Engineer: What surface does the binder cover on this target, the LPS export ABC transporter periplasmic protein LptC from Ignavibacteriota?

Analyst: It covers an exposed strand edge, the neighboring strand surface and a lysine-bearing helix near the C-terminus. All structures here are models, so every effect on binding is predicted rather than measured.

Engineer: The target sequence is MTKKSIALFLPLLIFIACASKDEKLLNYKTYVQKISNTVKYEDGFNTIKVIKEKRSIFRSYFLEDELVFINEDLSIGNWGTSANSYFYKNNELIYYTENGIYRIIDSTNKINKFQIRGSIYFDGNEILEAERTKSYGTIEYTQDDVKGIIEHSILLRELARKNKPRN

The starting minibinder is MKDLERIIEFLSEYIEDFIDAETRDSLAKLLRNLKPDQRLPIDLSGNEDAEGDYLFIYYDADENRFEYEFATEEEADARAAAQ

Folding the sequences together gives this model.
């Protein structure tokens, strides 16, 4: 390979990687829409998880013995609540959403409320696409946020399997 | 369905935060929609003061009241495996 051939080859590899990521993202968006249109409320079942001041009330949905969807009402004492959703494919979290309302006491001892909304498409532990807002603007998911979301999704998945009703 | 207020007040002991009106409404809906042969599982693992790792709620139609059962993690796993 000449030096010219190597330089031409590198841009092509980058283009192929971008197209593969876009294809996976489109595939996951299509899957999420399919699951959303397929699951029925009456086919889900509820579980409660309580530890310290955190309370999770979540409803789990299985199709053909595979966990596909969880919706969750999460409370953290009097400091906040969040309506979350978790979509699973092949036993892995692929799509997460959150819509929460939180309270904080500012430096003048006034209670301020703010809203967090967001969504993440995952490829394993990596973000394919994400959006997040705090009341007044765009914010980012940190690595700690992503780790926490994935760990919690695994906890809910295992509880859903343990408590799955017979048939 | 009778007995909802009693069982919700009992459950508040194991939900370590306040039971606000929104949470009470949510719990009431869960309990009202509980199918006759279904148990509502509450995972209490990680709570030192809990009498067991799990609390299961069900409705006893013969006694016309909600009943509850504590279980260790081992007992709950055995129940799941038996299904």

How does a candidate with F18M, K35R, P41A and I42M fare?

Analyst: Predicted affinity decreases, and we keep the starting design. Binder loop residues F18 and K35 had little or no target contact. In the binder's first strand, P41 lay against target T47 and N163, and I42 against target I48. Disturbing that strand may be costly, but the candidate has no reliable pose to confirm it.

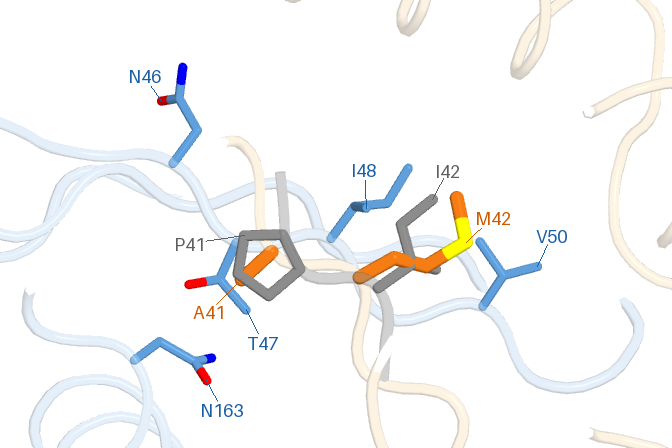
P41A and I42M near target T47, I48 and N163, with old side chains gray, new ones orange and target residues blue. In every panel, a dashed line is a polar contact in that particular model; the text follows the consensus of the predictions, so the two can differ.

Engineer: What about L40A, F56L, E73N and D77E?

Analyst: Predicted affinity decreases sharply, so these are dropped. Binder strand residue L40 rested on target N46, F56 grazed target N163, and E73 and D77, in the third helix, formed salt bridges with target K162. Losing bulk and a negative charge could hurt, though the new pose is too uncertain to say.

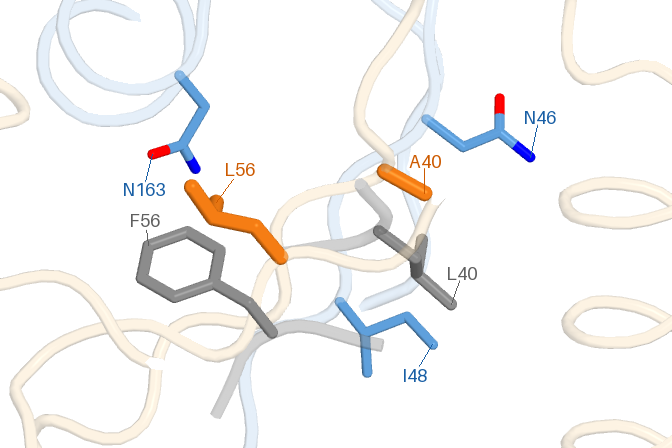
L40A and F56L beside target N46, I48 and N163.

Engineer: And E16D, F18Y, I42T and L44F?

Analyst: This set brings a large decrease in predicted affinity and is discarded. Binder loop positions 16, 18 and 44 hardly engaged the target. I42T puts a smaller, polar side chain where isoleucine met target I48, a plausible cost, but no dependable pose emerges.

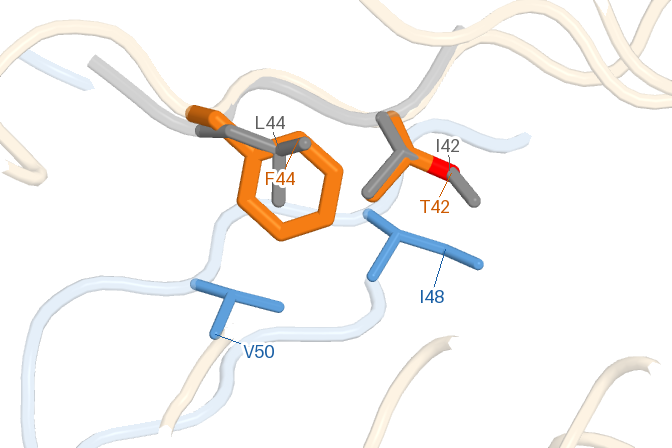
I42T and L44F with target I48 and V50.

Engineer: What does P41M do alone?

Analyst: Predicted affinity is essentially unchanged, so proline stays. Methionine keeps the backbone hydrogen bond to target I48 and reaches beyond T47 and N163 to L159 and K162. The pose shifts, gaining hydrogen bonds to target E42 and G44 but losing others to K49, V50 and K162. These may cancel out.

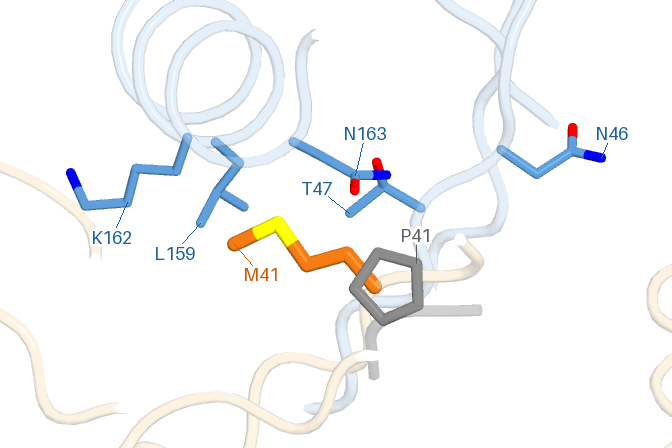
P41M among target T47, L159, K162 and N163.

Engineer: How about F18L with L30I?

Analyst: Predicted affinity increases, making this the best design so far. Binder position 18 has no lasting target contact either way. In the second helix, I30 still touches target N46 but loses leucine's contact with I48. The contacts don't explain the gain.

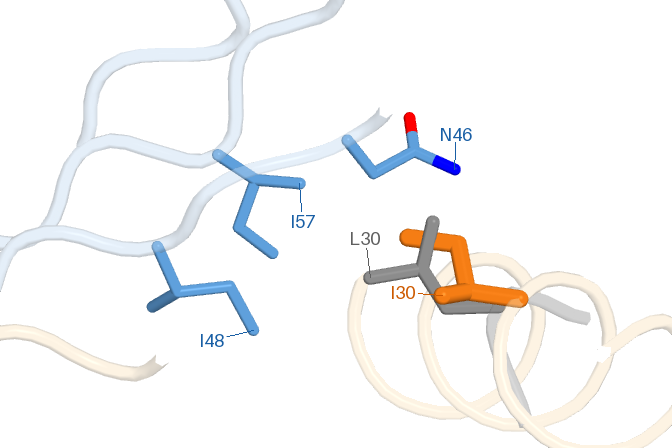
L30I near target N46, I48 and I57.

Engineer: What happens with P41Q and D43E?

Analyst: The pair causes a steep decrease in predicted affinity and is set aside. Both sit in the binder's first strand, where D43 paired with the backbone of target I48 and V50 and formed a salt bridge with K49. Glutamate's extra length or glutamine's polarity may fit poorly, but there is no trustworthy pose to check.

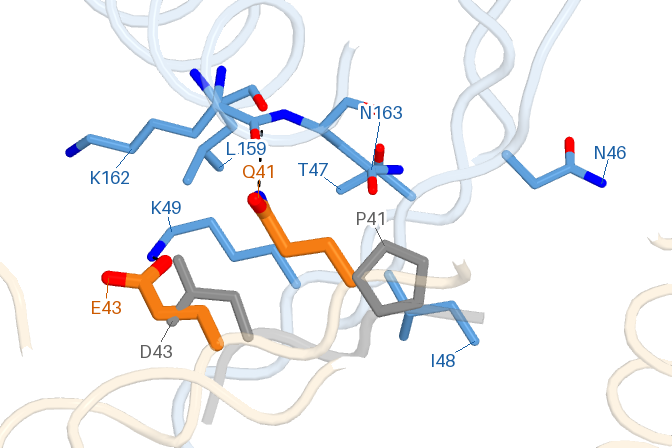
P41Q and D43E with target T47, I48, K49 and N163.

Engineer: And T23Y with Y54W?

Analyst: Predicted affinity decreases, and neither is kept. In the binder's second helix, Y23 touches target R55, I57 and S75 but lacks threonine's hydrogen bond to R55. In its second strand, W54 meets target L159, K162 and N163 but lacks tyrosine's hydrogen bond to K162. The larger rings may fit awkwardly despite touching more.

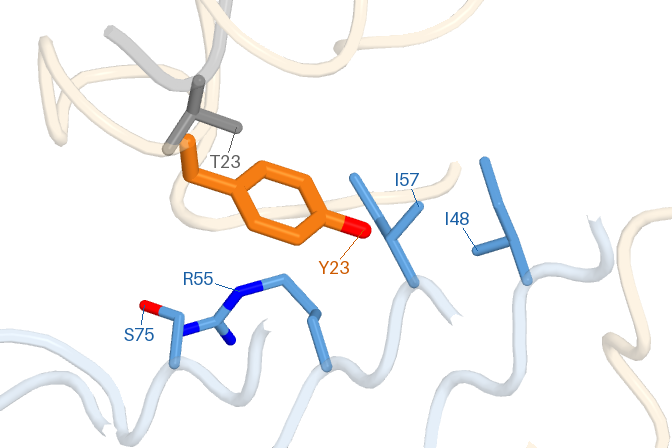
T23Y beside target R55, I57 and S75.

Engineer: What comes of S26E and R39Q?

Analyst: Both carry forward, because predicted affinity increases. Binder S26, in the second helix, made no steady contact, whereas E26 reaches target I57 and D73, although D73 shares its charge. Loop position 39 stays clear of the target. Added packing or a less positive binder could help on this basic surface, but the changes aren't separated.

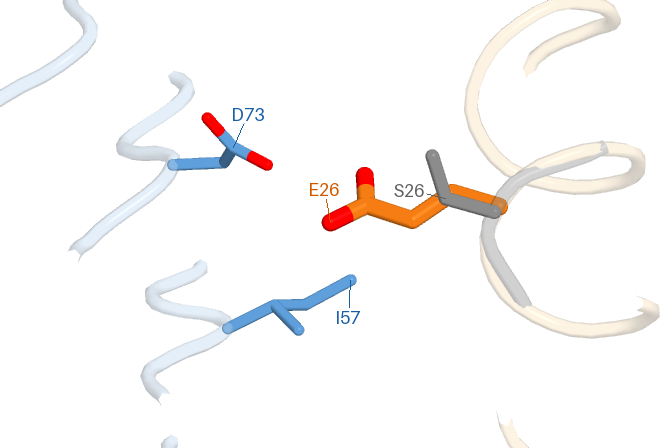
S26E next to target I57 and D73.

Engineer: What about T23L?

Analyst: Predicted affinity increases, and L23 joins the best design so far. Leucine gives up the hydrogen bond to target R55 but still lies against it, while binder E16 gains a salt bridge to that arginine. So that hydrogen bond appears dispensable, and leucine may suit the nonpolar stretch of arginine's side chain.

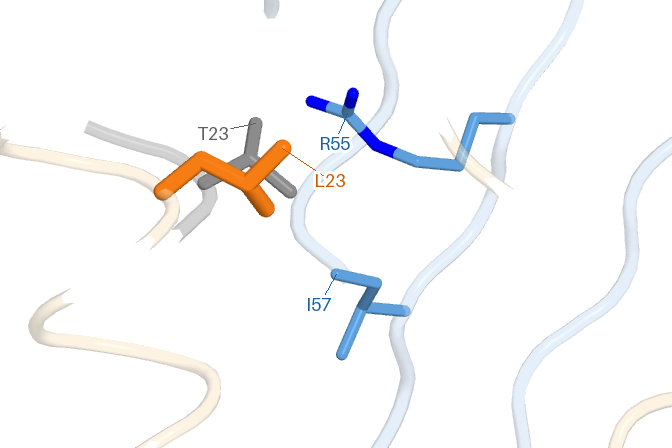
T23L with target R55 and I57.

Engineer: How do D43N and S45P fare?

Analyst: Predicted affinity decreases greatly, so both are rejected. Binder N43 preserves the backbone pairing, but its salt bridge to target K49 becomes a hydrogen bond. In the adjoining loop, P45 touches target V50 and loses serine's hydrogen bonds to K49. Binder E16 also loses its bridge to target R55. A looser hold on K49 is a likely cause.

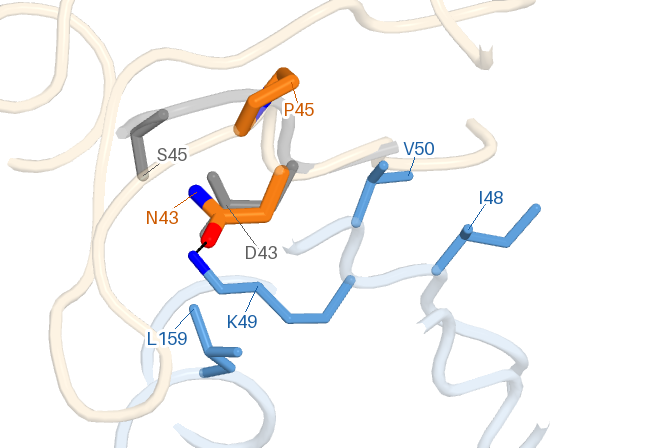
D43N and S45P near target I48, K49 and V50.

Engineer: What does P41M do on the present design?

Analyst: Here predicted affinity increases, and methionine is adopted. It again reaches target L159 and K162, and now also pairs with the backbone of N46, plausibly through the amide hydrogen that proline lacks. The pose shifts: binder K35, D37 and Q38 engage target D43, R166 and E42 respectively, while binder I15 and E16 leave R55. The same change was neutral earlier, so its value seems to depend on the surrounding sequence.

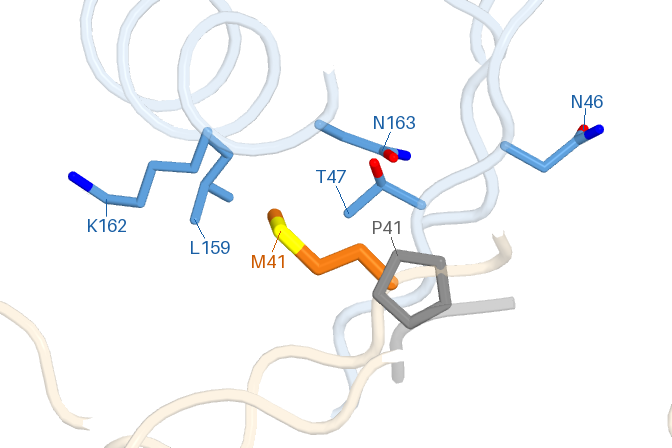
P41M with target N46, T47, L159, K162 and N163.

Engineer: And L27I, S45T, F56Y and D77E?

Analyst: With these, predicted affinity increases, and all are retained. Binder I27 still meets target I48, and position 45 only brushes target K49 either way. Y56, in the binder's second strand, gains a hydrogen bond to the backbone of target K162. Binder E77 keeps the K162 salt bridge and reaches R161 too, despite nearing negative E158. These polar contacts may explain the gain, but D77E also appeared in a much poorer candidate and is never tested alone.

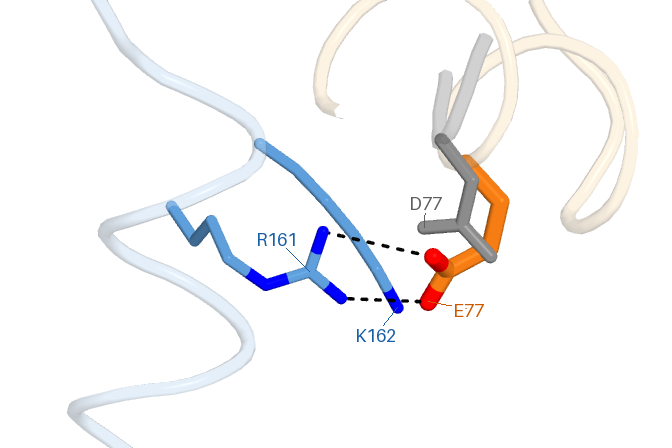
D77E beside target R161 and K162.

Engineer: What about I15L?

Analyst: Predicted affinity holds steady, and isoleucine stays. This binder loop residue only skimmed target V50, and leucine makes no stable contact. Binder L23 gains contact with target I48 as I42 loses it and M41 leaves T47, apparently an even trade.

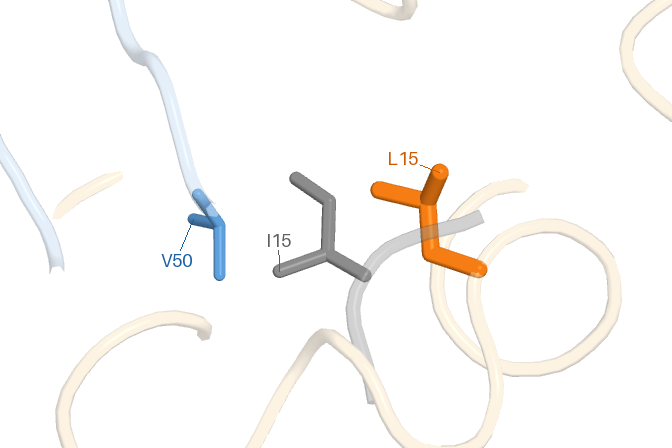
I15L near target V50.

Engineer: And I19L?

Analyst: There is no real change in predicted affinity, so it isn't taken up. Neither side chain at this binder loop position engages the target, though neighboring L18 now touches target V50.

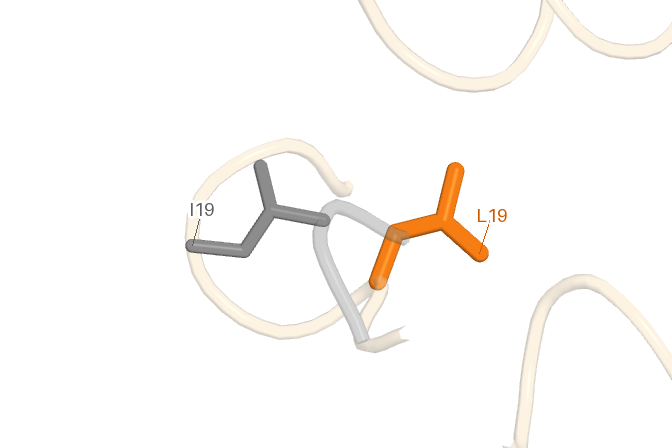
I19L, with the old binder laid onto the new pose and no target residue close enough to draw.

Engineer: What does A61P do?

Analyst: Predicted affinity stays about level, and alanine remains. This binder loop position is away from the target, which probably explains why proline makes so little difference.

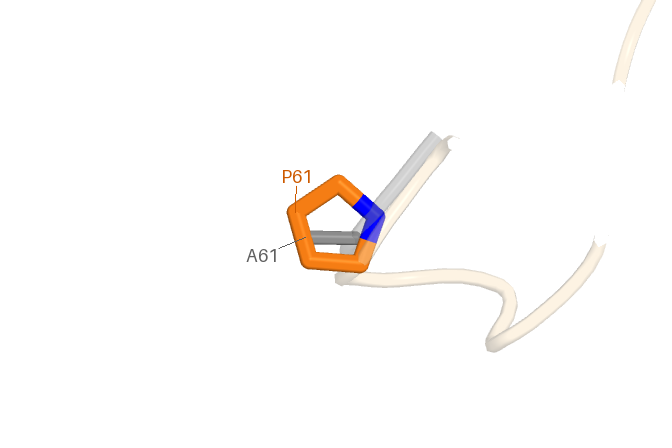
A61P, with no target residue near enough to draw.

Engineer: How about K35P?

Analyst: It leaves predicted affinity much the same and is not kept. This binder loop residue loses its contact with target E42 and salt bridge to target D43, and neighbors lose hydrogen bonds to target E42, K164 and R166. Binder L18 and Q83 gain contacts with target V50 and K164. Either those compensate or the loop's contacts matter little.

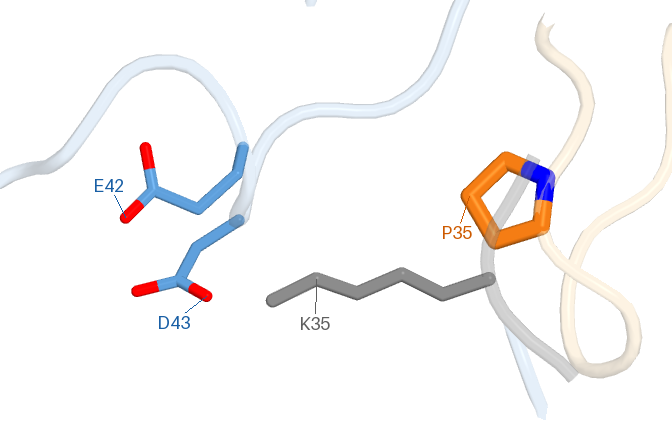
K35P with target E42 and D43.

Engineer: Which design is best overall?

Analyst: The one combining F18L, T23L, S26E, L27I, L30I, R39Q, P41M, S45T, F56Y and D77E. Its modeled interface is confident, and its predicted affinity is far above that of the start.

Its sequence is MKDLERIIEFLSEYIEDLIDAELRDEIAKILRNLKPDQQLMIDLTGNEDAEGDYLYIYYDADENRFEYEFATEEEAEARAAAQ

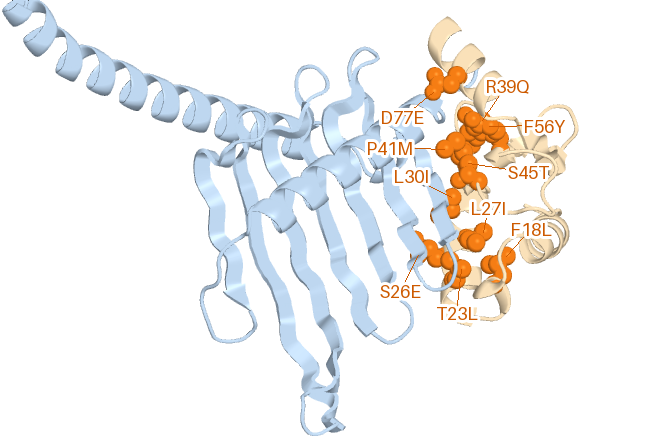
The whole final complex, with the target pale blue, the binder pale orange and side chains that differ from the start as orange spheres.

Engineer: So what does this target want from a binder?

Analyst: The predictions favor a strand at binder positions 40 to 43 that pairs with the backbone of target N46 and I48. It carries nonpolar L40 and I42 against I48, a long M41 reaching L159 and K162, and an aspartate at 43 facing K49. Aliphatic side chains at binder 23, 27 and 30 cover target R55, I48 and N46. For the target's helix, the models favor tyrosines at binder 54 and 56 hydrogen bonding to K162, and acids at 73 and 77 meeting K162, with 77 also reaching R161. Only L23 and M41 show gains as single changes.

The predictions argue against replacing binder D43, shrinking L40, making 41 or 42 polar, removing the charge at 73, or putting larger rings at 23 and 54, although each of those changes came with others. The loop changes tried alone at binder 15, 19, 35 and 61 offer no predicted gain.